The target is a putative myo-inositol 2-dehydrogenase (IolG-like) from Enterobacteriaceae.

Target sequence: MKKLRCGVIGLGRVGKMHVENMYLLPQLDIICAADYFIEEMSDWLYSVNIISGYKNYQELLQRDDIEAVFIFTSTDMHEEIVTAAAQAGKHIFCEKPLSMNEDEQASMAVLRKVKEKGGDAAGCL

Starting binder: SSSKSTVTLFVNVDGVERKFTVVFDDDDDDDVDRRLRLFATRFFLSLIEKPTNPDKPVVAIVDIQ

Every structure and binding effect described here is computed, not measured.

## Thr41 and Leu45

In the binder's helix, Thr41 touches target Leu25 and Phe70, and Leu45 touches target Gln27 and Leu28. Is predicted binding better or worse with p.Thr41His + p.Leu45Ile?

Worse, so the starting binder remains the parent sequence. Ile45 keeps the same partners, while His41 trades Leu25 for target His18, Met22, Phe72 and Phe93. A polar ring may fit poorly in this largely hydrophobic pocket, though the edits' effects can't be separated.

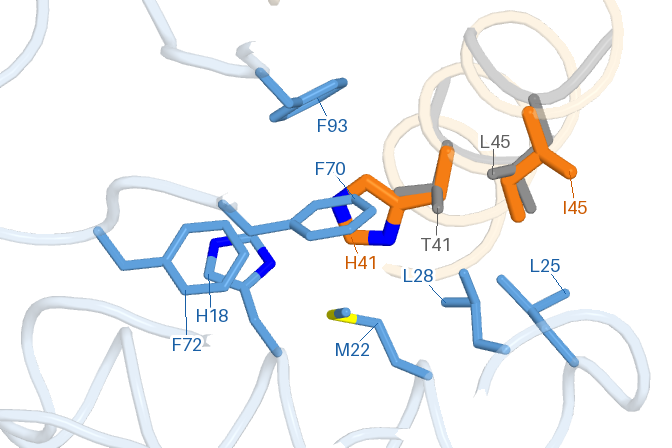
The p.Thr41His + p.Leu45Ile edits near target Phe70 and Leu28, old binder overlaid on the new pose, with old side chains gray, new ones orange and target residues blue. Only one of the repeated predictions is pictured each time, with dashes for its possible hydrogen bonds; some don't hold up in repeat predictions, and the text doesn't count them.

## Isoleucine at 37

The binder's helical Arg37 touches target Val14 and His18 and forms a salt bridge with Glu95. True or false: p.Arg37Ile and the parent sequence bind about equally?

False; the mutant is predicted to bind worse. Ile37 meets target His18, Met22 and Phe93 but cannot pair with Glu95. Binder Arg34 also loses its bridge to target Glu20, and the new packing apparently can't compensate.

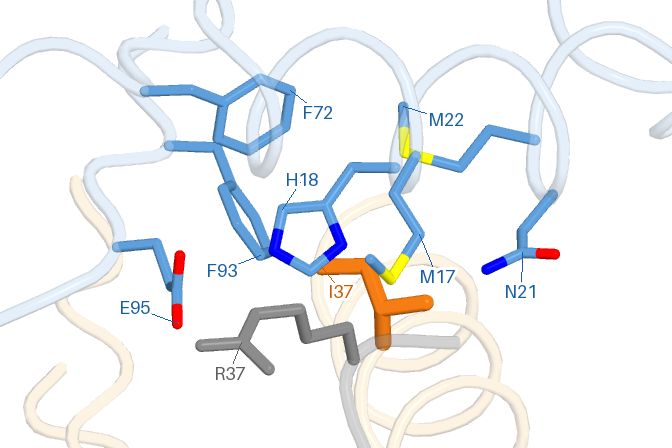
The p.Arg37Ile edit with target His18, Met22, Phe93 and Glu95.

## Arg34

A helical turn earlier, binder Arg34 rests on target Met17, pairs with Glu20 and makes a backbone hydrogen bond with Asn21. Would p.Arg34Glu be a stronger or weaker candidate?

Weaker, the prediction suggests. Glu34 touches only Asn21, and reversing the charge probably turns attraction to Glu20 into repulsion.

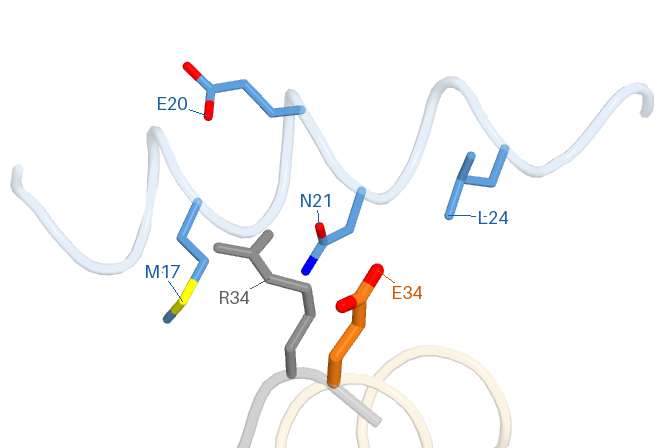
The p.Arg34Glu edit with target Met17, Glu20 and Asn21.

## Arg18 and Leu45

Arg18, on the binder's second strand, only grazes target Met108, while Leu45 lies against target Gln27 and Leu28. How does p.Arg18Val + p.Leu45Ser change affinity?

It is predicted to fall sharply. Val18 finds no lasting partner, Ser45 hardly reaches the target, and the Arg34 bridge disappears again. Losing hydrophobic bulk at 45 is a plausible cause, but the edit at 18 may contribute.

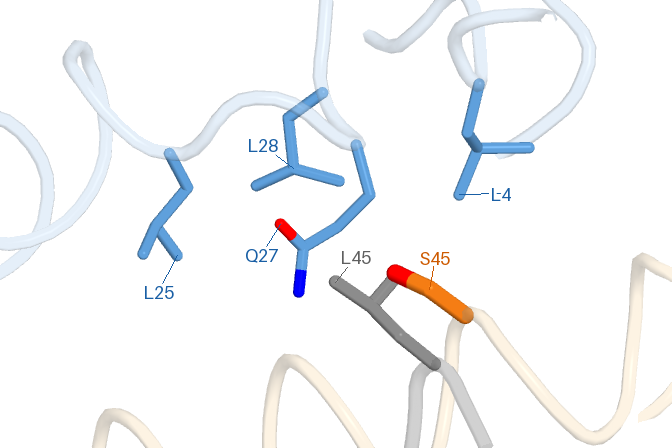
The p.Leu45Ser edit with target Leu4, Gln27 and Leu28.

## Lys19 and Leu38

Binder Lys19, on the second strand, forms a salt bridge with target Glu104, and helical Leu38 touches target Asn21 and Leu25. Does p.Lys19Tyr + p.Leu38Lys outperform the parent sequence?

No, predicted binding is on par, and the parent sequence stays. The pose shifts: Tyr19 hydrogen-bonds to target Gly119's backbone, Lys38 only skims its neighbors, and binder Phe10 leaves target Glu104 and Met108. The new arrangement may offset these losses.

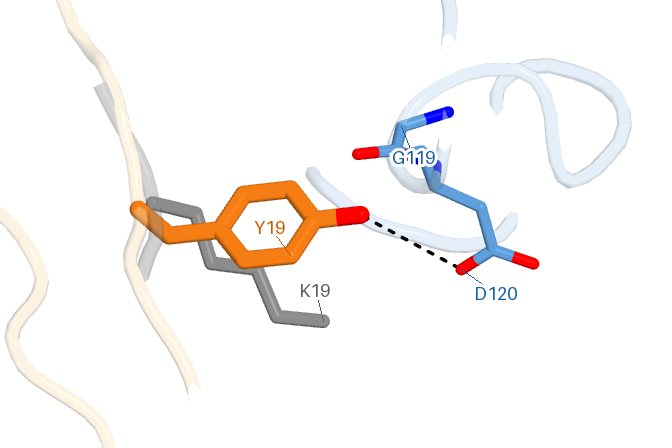
The p.Lys19Tyr edit near target Gly119 and Asp120, old binder overlaid on the new pose.

## Phe44 and Ile61

The binder's helical Phe44 covers target Phe70, His91, Ile92 and Phe93, while third-strand Ile61 touches target Leu111. Does binding improve or worsen with p.Phe44Leu + p.Ile61Phe?

It worsens in the model. Phe61 adds target Val82 and Cys94, but Leu44 keeps only Phe93. Losing a broad ring on this aromatic patch may outweigh the gain, although either edit could be responsible.

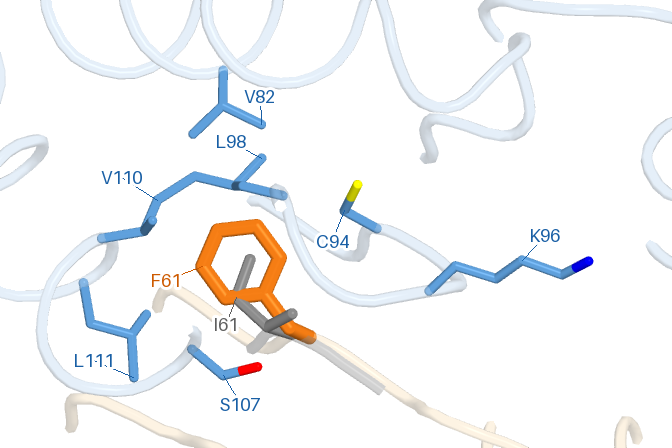
The p.Ile61Phe edit with target Val82, Cys94 and Leu111.

## Leu45 and Ala60

Binder Leu45 sits against target Gln27 and Leu28, and third-strand Ala60 makes backbone hydrogen bonds with target Ile92 and Cys94. Does p.Leu45Asn + p.Ala60Phe bind about as well as the parent sequence?

No, it is predicted to bind far worse. The model can't place this mutant reliably, so contacts offer no explanation. Phenylalanine might crowd the paired strands, or asparagine might suit Leu28 poorly.

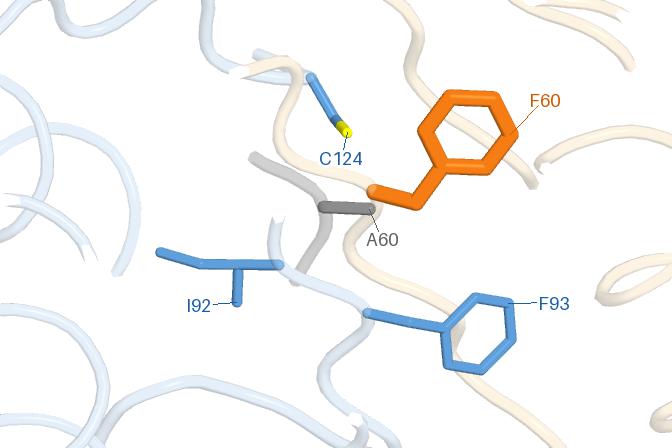
The p.Ala60Phe edit with target Ile92, Phe93 and Cys124.

## Threonine at 37

Binder Arg37 reaches target Val14, His18 and Glu95. Would the smaller, polar p.Arg37Thr make a stronger or weaker candidate?

Weaker, by prediction. Thr37 hydrogen-bonds to His18, but the salt bridges at binder positions 37 and 34 both vanish. A neutral hydrogen bond seems a poor replacement.

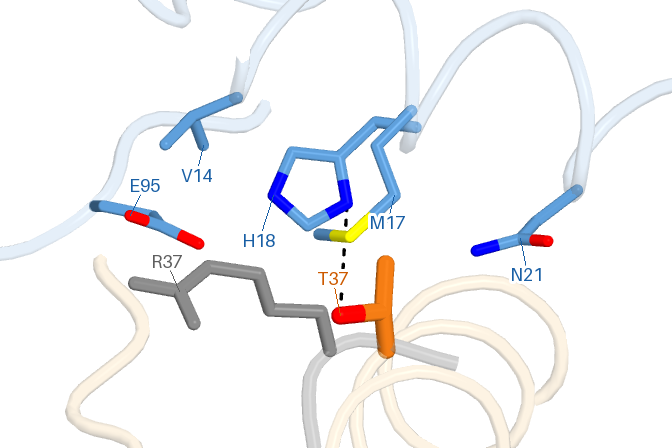
The p.Arg37Thr edit with target Val14, His18 and Glu95.

## Glu17 and Lys19

On the binder's second strand, Glu17 touches target Met108 and pairs with Arg112, while Lys19 pairs with target Glu104. What does p.Glu17Asp + p.Lys19Tyr do to affinity?

It lowers the predicted affinity. Both salt bridges go, and this time Tyr19 finds no stable partner. Aspartate keeps the charge but is probably too short to reach Arg112.

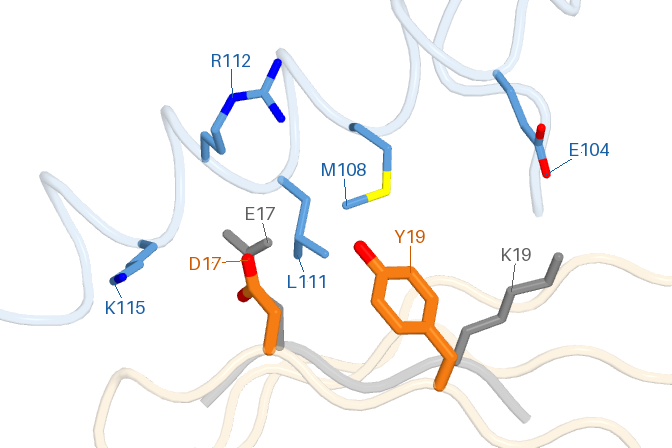
The p.Glu17Asp + p.Lys19Tyr edits with target Glu104, Met108 and Arg112.

## Histidine at 37

Binder Arg37 lies by target His18 and pairs with Glu95. Is it fair to say that p.Arg37His outperforms the parent sequence?

No, it underperforms in the model. His37 touches target His18, Met22 and Phe93, and the same two salt bridges are lost. Taken together, isoleucine, threonine and histidine suggest that this position needs reach and positive charge.

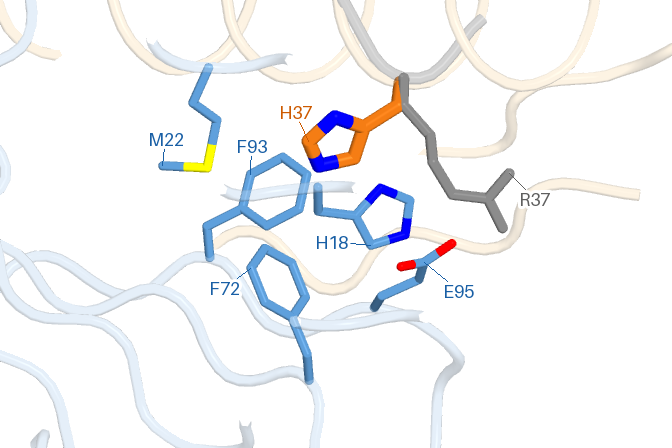
The p.Arg37His edit near target His18, Phe93 and Glu95, old binder overlaid on the new pose.

## Val62

On the binder's third strand, Val62 touches target Phe93 and makes backbone hydrogen bonds with Cys94 and Lys96. Is binding better or worse with p.Val62Thr?

Worse, the model predicts. The contacts are unchanged, so they don't explain it. Threonine has valine's shape, but burying its hydroxyl against Phe93 may be costly.

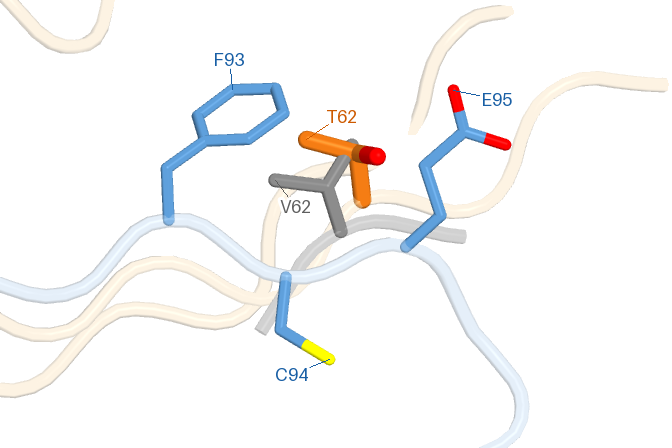
The p.Val62Thr edit with target Phe93, Cys94 and Glu95.

## Valine at 45

Binder Leu45 rests on target Gln27 and Leu28. True or false: p.Leu45Val binds about as well as the parent sequence?

True, by prediction, and the parent sequence stays. Val45 keeps both partners, so a smaller hydrophobic side chain seems sufficient. This hints that histidine was the problem in p.Thr41His + p.Leu45Ile.

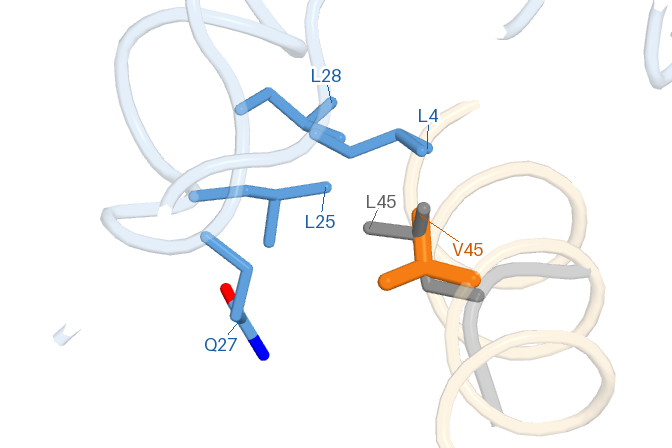
The p.Leu45Val edit with target Gln27 and Leu28.

## Lys19 and Phe44

Binder Lys19 pairs with target Glu104, and Phe44 spans target Phe70, His91, Ile92 and Phe93. Would p.Lys19Glu + p.Phe44Leu be a stronger or weaker candidate?

Much weaker, in the model. Glu19 holds no contact, and Leu44 loses His91 and Ile92. Repulsion from Glu104 may compound the poorer packing.

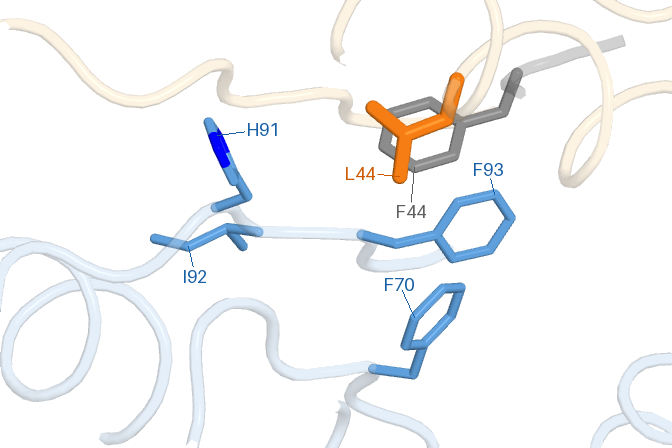
The p.Phe44Leu edit with target Phe70, His91, Ile92 and Phe93.

## Asp63

Asp63, on the binder's third strand, just brushes target Lys96. How does p.Asp63Gln change affinity?

It raises predicted affinity, and this mutant becomes the parent sequence. Gln63 hydrogen-bonds to target Ser107, which binder Ile61 now touches too. The longer amide probably helps through reach, and by removing a negative charge near target Glu102, Asp103 and Glu104.

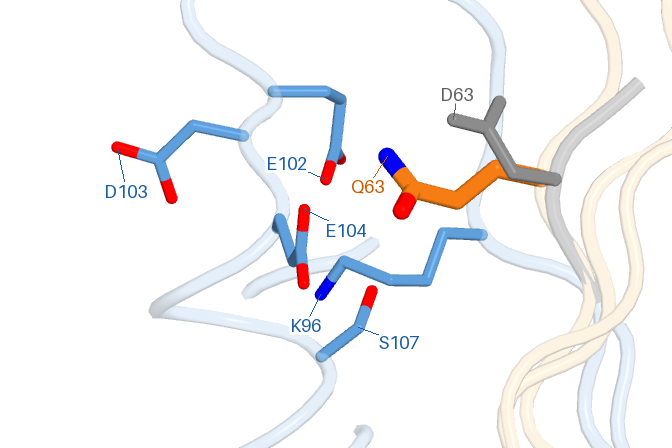
The p.Asp63Gln edit with target Lys96, Glu104 and Ser107.

## Leucine at 19

Binder Lys19 still forms its salt bridge with target Glu104. Does adding p.Lys19Leu improve on the parent sequence?

No, predicted binding is worse. Leu19 makes no persistent contact. This lone edit suggests that the bridge matters, although the shifted p.Lys19Tyr + p.Leu38Lys mutant managed without it.

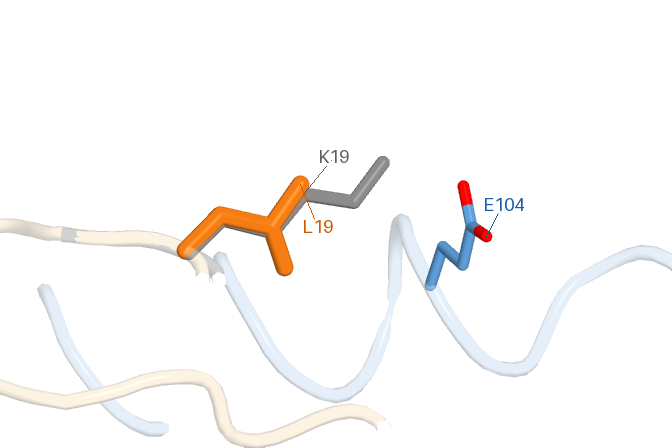
The p.Lys19Leu edit with target Glu104.

## Gly15 and Val62

Binder Gly15, in a loop, makes a backbone hydrogen bond with target Lys115, while Val62 touches target Phe93 within the strand pairing. Does binding get better or worse with p.Gly15Trp + p.Val62Leu?

Far worse, by prediction. Trp15 leans on Lys115 and Leu62 adds target Glu95, though binder Ile61 and Ile64 each lose a contact. These changes hardly explain the drop. The loop may need glycine's flexibility, or the strand may prefer valine's shape.

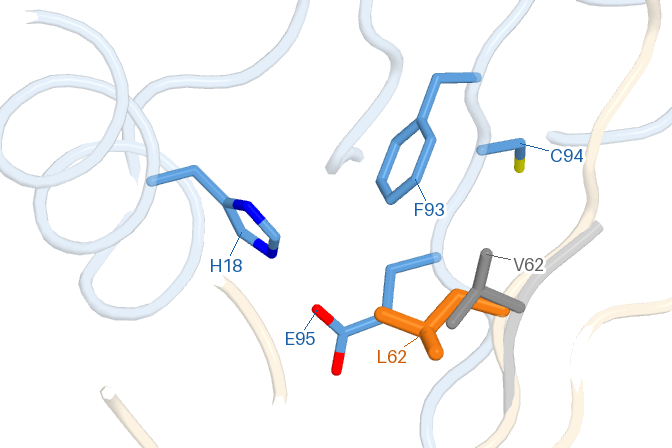
The p.Val62Leu edit with target His18, Phe93 and Glu95.

## Asp26 and Ile61

Binder Asp26 sits in a loop with no regular target contact, while Ile61 now touches target Cys94, Lys96, Ser107, Val110 and Leu111. Does p.Asp26Asn + p.Ile61Gln bind about as well as the parent sequence?

No, it is predicted to bind better, and both edits are kept. Gln61 rests against Lys96 and hydrogen-bonds to it, while binder Gln63 loses its bond to Ser107. Asn26 remains out of contact, so the new hydrogen bond is the likelier explanation, but neither edit is tested alone.

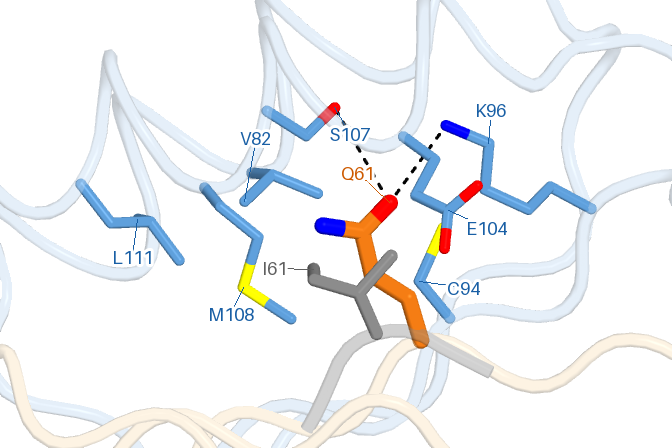
The p.Ile61Gln edit with target Cys94, Lys96, Ser107 and Leu111.

## What the target wants

The best design carries p.Asp26Asn + p.Ile61Gln + p.Asp63Gln. It is predicted to bind far better than the starting binder, with a confidently modelled interface.

Final binder: SSSKSTVTLFVNVDGVERKFTVVFDNDDDDDVDRRLRLFATRFFLSLIEKPTNPDKPVVAQVQIQ

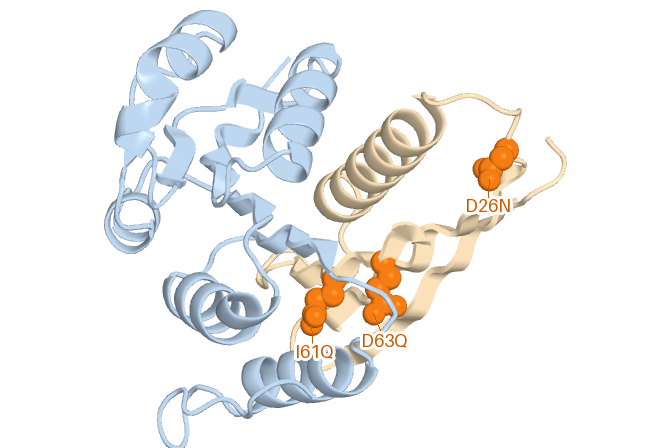
The final complex, with the target pale blue, the binder pale orange and side chains that differ from the start as orange spheres.

The predictions favor a binder strand that pairs through Val58, Ala60 and Val62 with the target's backbone from His91 to Lys96. They prefer valine at 62 and neutral amides at 61 and 63, both finally touching target Lys96. Binder Phe44 covers the target's aromatic patch, and leucine or valine at 45 suits target Leu28.

They also favor long, complementary charges: binder Arg34 for target Glu20, Arg37 for Glu95, Lys19 for Glu104 and Glu17 for Arg112. They argue against reversing or removing these charges and, less certainly because the edits come in pairs, against bulk at binder positions 15, 41 and 60, a smaller residue at 44, or a polar one at 45.